# A minibinder on the helical face of a Sel1 repeat protein

The surface covered by this binder was mostly helical, with aromatic and aliphatic side chains bordered by polar and charged ones. It belonged to a Sel1 repeat family protein from a Gammaproteobacteria bacterium. All structures and binding effects described here were computed, and none was tested experimentally.

Target sequence: MDVAGSAPIIEKQLTAQKTLNINDLSTKAKQGDYASTLELARRYAEGDGINQNGETALNLYQAVAKTRSDYAIIAQTRIGRLYLEGATPIKQNIIEAYLWFDLVITNHGKDAQVDNERVLRYHNFARLNMTDAERVELQNRQVQSP

Starting binder, 77 residues: MKLPKSMKREEVLAKVDEIVKEVGGDEKVKALYLKIVETMPLEDDGLISMKKLAKMMVSQNPTPEAKAFFKRQGLLN

A model of the two together, with the target as the first chain:
């Protein structure tokens, strides 16, 4: 029996959750279902069938992002995307987006080459579309980090 | 002009000049928009999300003209 990695199983579950209404997603999220929490967060982040609320989306994503599950990688990537696009009241912040994508690559890039391809595209997008001022600010933050 | 919710990258590239005109942009805005379109990751359906594109274009060129144009297109809240 061929067992692929966990990404196809997670993708199937995330696709299934796109058919649920907000109330069902909320109930499942309260029960600890990571796929439902991520889809509910996406609905808030994008204002999809509910008023946009980036702060609620961020809180939901962070709850998953801190776990040891394979859903955590998806959550961390979606936090990066949230900052890349902005979602009121969270303002667009390309530096924060870049740093979240960089964290995902650092933590998982060696072991998840195929699964990381999309994160690498977002990482590149953030890097290539910074202003000169943003590049300087990023460099200053990285020097101060140690 | 009327922009759909999703477009192929090449179709967006073909409309960049018109978008720059609509937002009152110059050659610097055109270069910025071309770079955004050329580098933007595709969605699962292989298309560019025009709402996400509009947000990025406004973020990088936050003029009242750009905001008004994308709001008229239904691509910005």
């Amino acid at each position: 029996m061929d067992v692929a990695g966990s990404a196809p199983i997670i993708e199937k579950q995330l696709t299934a959750q796109k058919t649920l209404n907000i109330n069902d997603l909320s109930t499942k999220a309260k029960q600890g279902d990571y796929a439902s929490t991520l889809e509910l967060a996406r609905r808030y982040a994008e204002g999809d069938g509910i008023n946009q609320n980036g702060e609620t989306a961020l809180n939901l994503y962070q709850a998953v992002a801190k776990t040891r599950s394979d859903y955590a990688i998806i959550a961390q990537t979606r936090i990066g995307r949230l900052y890349l696009e902005g979602a009121t009241p969270i303002k667009q912040n390309i530096i924060e987006a870049y740093l979240w994508f960089d964290l995902v690559i650092t933590n998982h890039g060696k072991d998840a080459q195929v699964d990381n391809e999309r994160v690498l595209r977002y990482h590149n997008f953030a890097r290539l579309n910074m202003t000169d001022a943003e590049r300087v600010e990023l460099q200053n933050r990285q020097v101060q980090s140690p | 002009m009327k922009l759909p919710k999703s477009m192929k990258r090449e179709e967006v590239l073909a409309k960049v000049d018109e978008i720059v005109k609509e937002v009152g942009g110059d050659e610097k805005v055109k270069a910025l928009y071309l770079k955004i379109v050329e580098t933007m990751p595709l969605e699962d359906d292989g298309l560019i999300s025009m709402k996400k594109l509009a947000k990025m274009m406004v973020s990088q060129n936050p003029t009242p003209e750009a905001k008004a144009f994308f709001k008229r297109q239904g691509l910005l809240n």

At the start, binder residues I36, M40, P41 and M56 gathered around the target's F125. Nearby, the binder's K35 and T39 met target L128 and N129, while its D44 and K52 formed salt bridges with target R118 and E85. Each round tested a replacement in the working design, the best binder up to that point.

## The binder loop and the surface near target R81

The first round, L42K, was expected to reduce affinity. Neither leucine nor lysine held a steady contact with the target from this loop position, so the interface offered no explanation. The replacement was dropped.

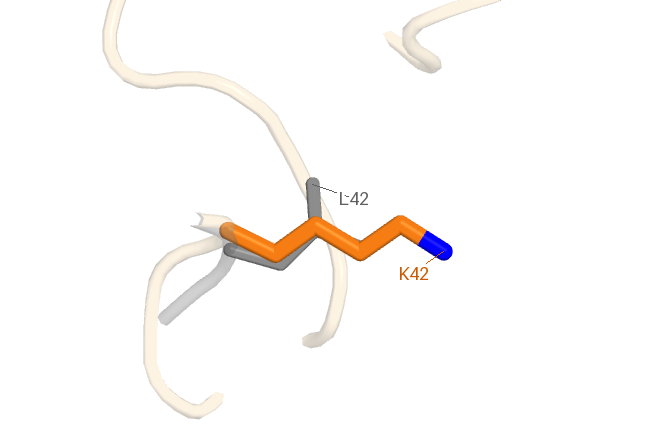
L42K, with no target residue near enough to draw; close-ups show old side chains in gray, new ones in orange and target residues in blue. The close-ups each come from a single predicted structure, whose polar contacts are dashed; the text goes by what most predictions agree on, which may be fewer bonds.

With E43L, the modelled interaction got weaker. The glutamate had only grazed target R81, and leucine found no lasting partner. A negative charge near that arginine may have helped even without close contact, and E43 stayed.

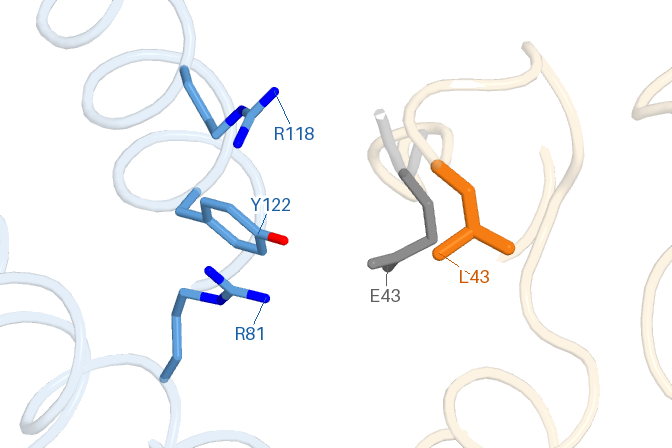
E43L with target R81, R118 and Y122.

K52Y, in helix 3, also lowered the predicted affinity. Lysine had packed against target E85 and formed a salt bridge with it, despite lying near the positive R81. Tyrosine packed against L84 and E85, and binder E43 gained a salt bridge to R81. These gains apparently did not repay the lost pairing with E85, so K52 remained.

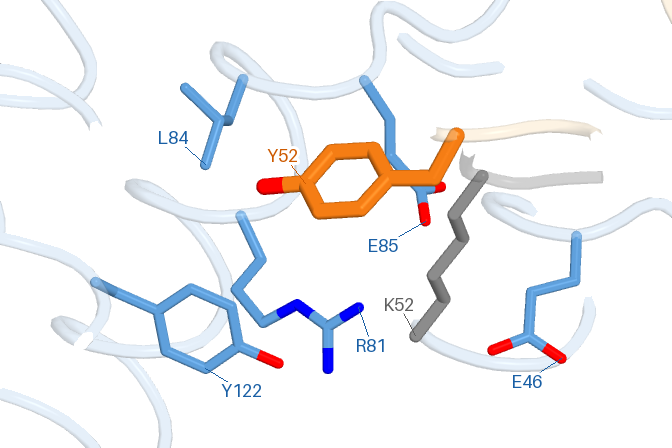
K52Y with target E46, R81, L84, E85 and Y122.

## In and around helix 2

I36V was expected to enhance affinity and entered the working design. Both side chains packed against target F125. Valine kept the branched, nonpolar character of isoleucine with one carbon fewer and perhaps fitted more comfortably, although the contacts alone did not explain the gain.

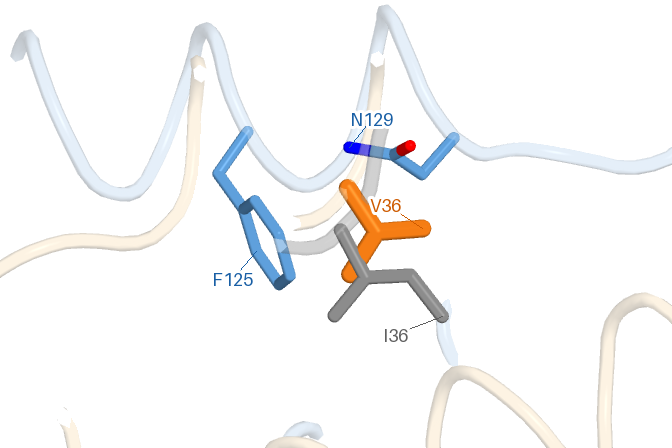
I36V with target F125 and N129.

V29T left the modelled interaction about the same. This helix 2 position had no steady target contact with either valine or the similarly shaped, more polar threonine. The replacement was not kept.

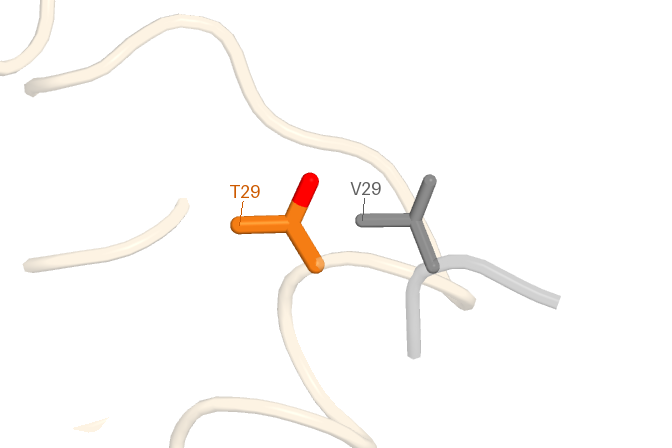
V29T, with no target residue within drawing range.

Predicted affinity hardly moved with K35R. Like lysine, arginine packed against target L128 and hydrogen-bonded to its backbone, though its charge sat close to target R135. Both residues offered a long stem ending in a hydrogen-bond donor, which probably made them interchangeable. K35 was retained.

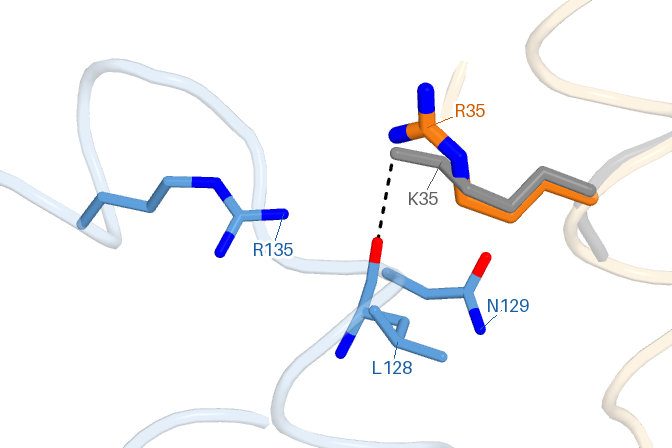
K35R with target L128, N129 and R135.

The next round, M57L, made no clear difference to the modelled interaction. Neither hydrophobic residue engaged the target consistently from this spot in helix 3, and methionine stayed.

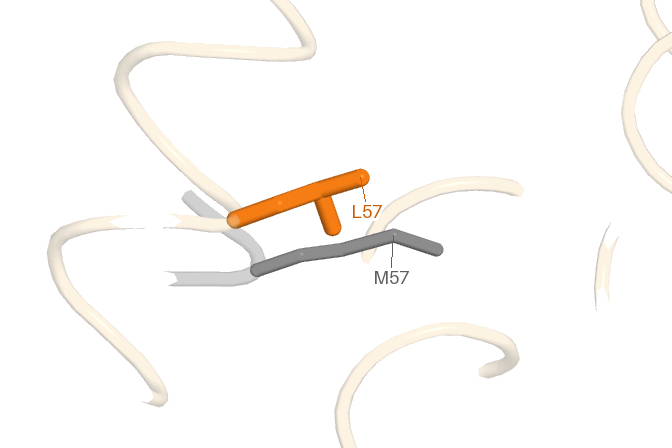
M57L, with no target residue close enough to show.

V36S was expected to reduce affinity. Serine gave up the packing against target F125 and hydrogen-bonded to N129 instead, including a bond involving backbone. Elsewhere, binder M56 picked up target I94, while binder Q60 lost its hydrogen bond to the N129 backbone. The new polar contacts seemed a poor exchange for nonpolar packing on the ring, and valine was kept.

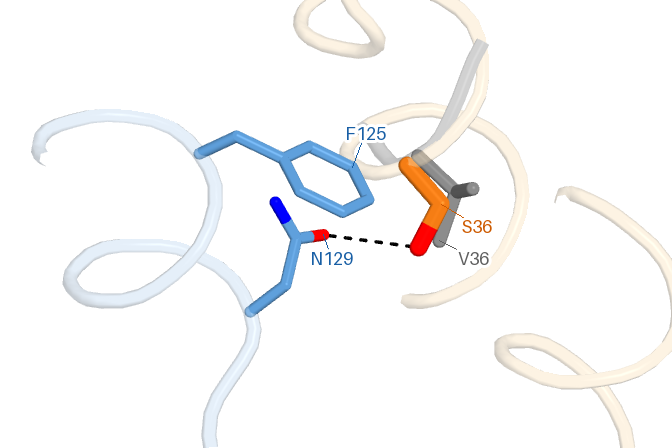
V36S with target F125 and N129.

K35V made the modelled interaction far weaker and was rejected. The variant could not be placed reliably on the target, so its contacts were unknown. Valine lacked the reach and the donor group with which lysine had engaged target L128, a plausible cause.

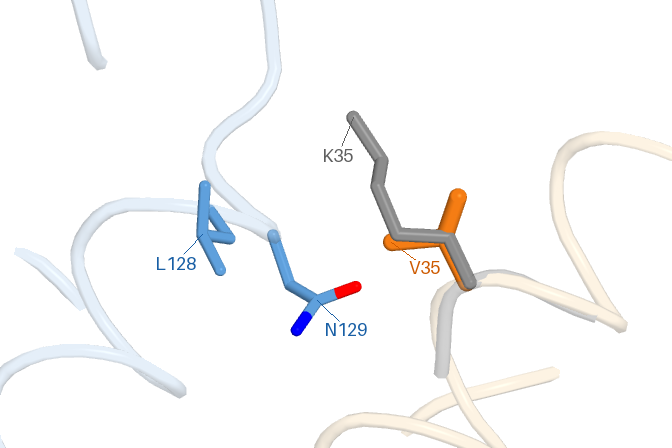
K35V, laid onto the earlier design's pose, with target L128 and N129.

For V36W, predicted affinity fell sharply, again without a trustworthy binding arrangement. Where valine had rested against target F125, tryptophan's double ring was probably too bulky. Together, the variants suggested that this position needed a small hydrophobic side chain, and V36 stayed.

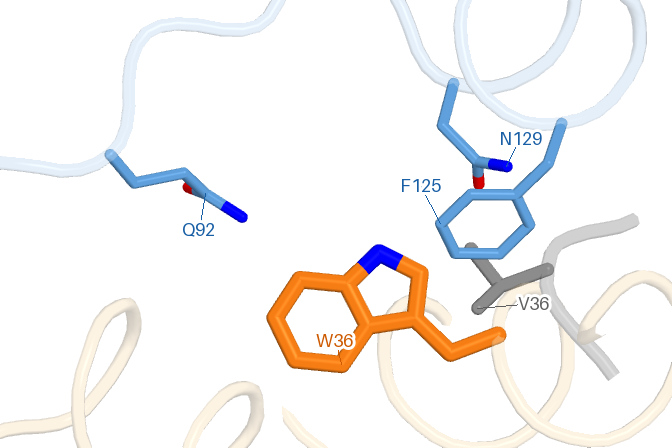
V36W with target Q92, F125 and N129.

T39V was expected to reduce affinity greatly, and the position of the binder became uncertain. Threonine had hydrogen-bonded to target N129. Valine had nearly the same shape but no hydroxyl, which pointed to that bond as an important anchor. The working design kept T39.

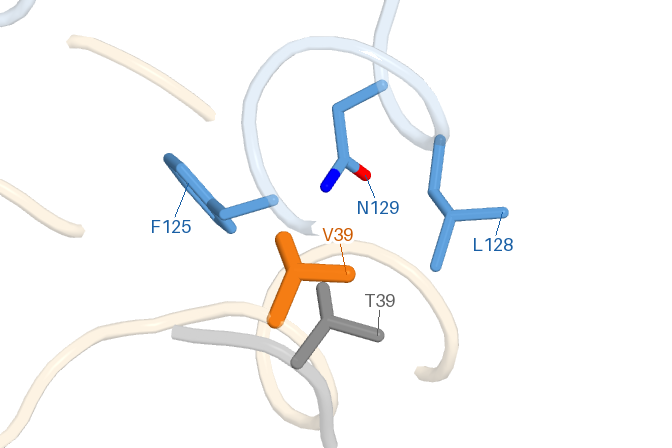
T39V, superimposed on the earlier design's pose, with target F125, L128 and N129.

## The target-facing side of helix 3

The modelled interaction weakened with M56S. Methionine had packed against target F125, whereas serine only brushed F125 and Q92. The short, polar side chain probably left the ring less well covered, and the replacement was discarded.

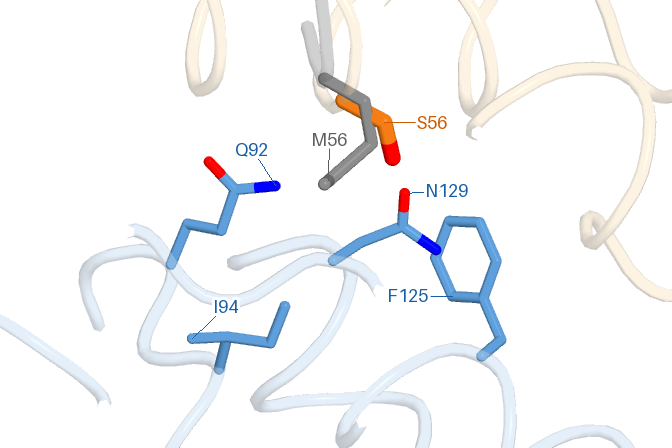
M56S with target Q92, I94, F125 and N129.

Q60R was expected to enhance affinity and was carried forward alongside I36V. Arginine preserved glutamine's hydrogen bond to the backbone of target N129 and added a salt bridge to E134. Binder M56 also gained packing against target L84. Arginine's length and positive charge likely let it reach a new partner without abandoning the old one.

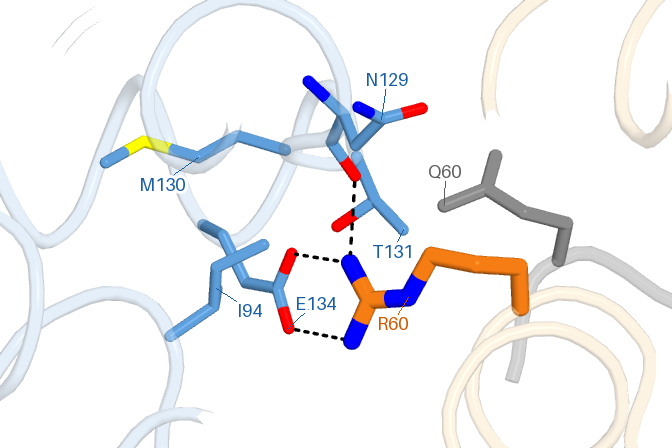
Q60R with target I94, N129, M130, T131 and E134.

## The end of helix 2 and the adjoining loop

With K35Y, the modelled interaction got much weaker. Lysine had held target L128 through packing and a backbone hydrogen bond, despite the nearby positive R135. The variant adopted a different pose, with tyrosine packing against L84, E85, Y122 and F125 and hydrogen-bonding to E85. A rigid ring apparently could not stand in for a flexible donor at L128, so lysine remained.

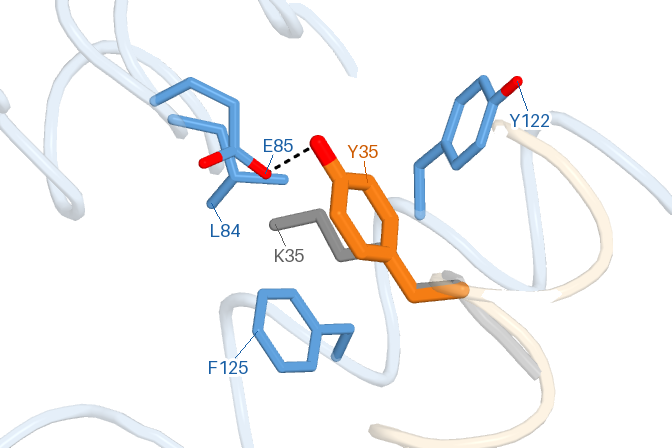
K35Y, with the old binder laid onto the new pose, beside target L84, E85, Y122 and F125.

T39F lowered the predicted affinity and was set aside. Phenylalanine packed against target F125 and L128 but lost threonine's hydrogen bond to N129. That packing may have partly compensated, since the decline was smaller than with valine, but neither nonpolar residue matched threonine.

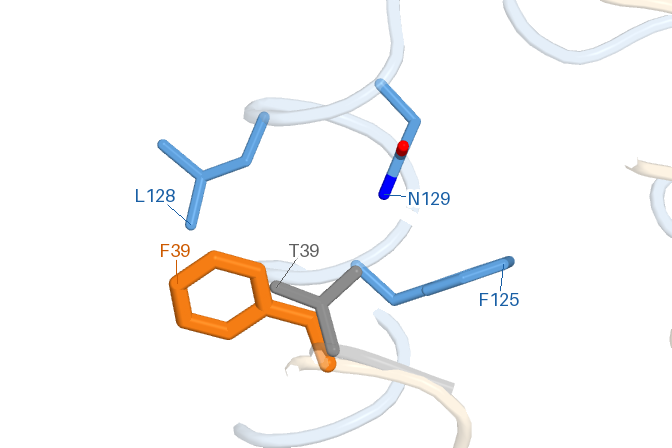
T39F with target F125, L128 and N129.

P41R was expected to reduce affinity severely and was not adopted. Proline had nestled against target R121, Y122 and F125. Arginine packed against R118 and Y122 but brought its positive charge close to R118 and R121. Binder T39 gained packing on F125, while binder D44 lost its salt bridge to R118 and binder K55 its hydrogen bond to the target G86 backbone. Charge repulsion and the loss of proline's rigidity probably both unsettled the interface.

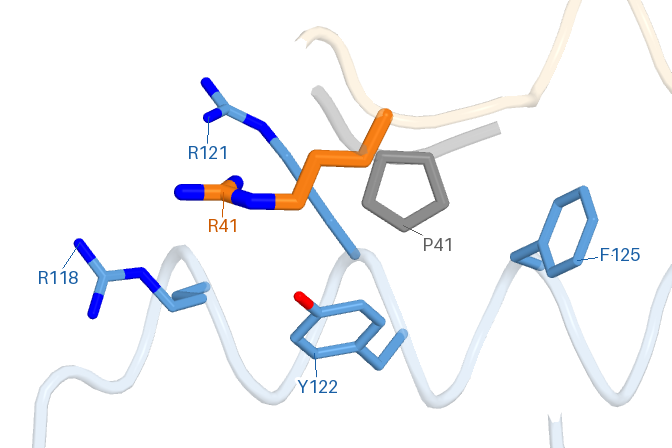
P41R with target R118, R121, Y122 and F125.

## What this surface asked of a binder

The best design was I36V/Q60R. Its interface was modelled with confidence, and its predicted affinity was far above that of the starting binder.

Final binder: MKLPKSMKREEVLAKVDEIVKEVGGDEKVKALYLKVVETMPLEDDGLISMKKLAKMMVSRNPTPEAKAFFKRQGLLN

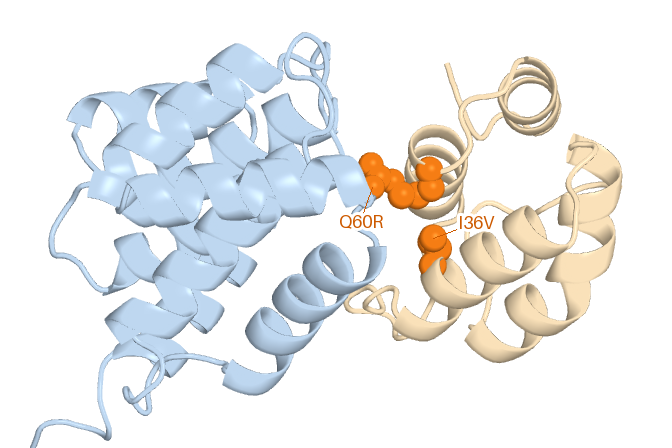
The whole final complex, with the target in pale blue, the binder in pale orange and the side chains changed from the start as orange spheres.

The predictions favored nonpolar packing around target F125, supplied by a small branched residue at binder position 36, a compact proline at 41 and a long hydrophobic side chain at 56. Around this center they favored a long, flexible donor such as lysine or arginine at 35 for the L128 backbone, and threonine's hydroxyl at 39 for N129. Lysine at 52 suited target E85, arginine at 60 suited N129 and E134, and glutamate at 43 was preferred near R81. Binder M40, D44, K55 and S59 also made contacts but were never varied.

The predictions disfavored bulk at 36, serine at 36 or 56, a short or aromatic side chain at 35, loss of the hydroxyl at 39, and a positive charge at 41 facing the target's arginines.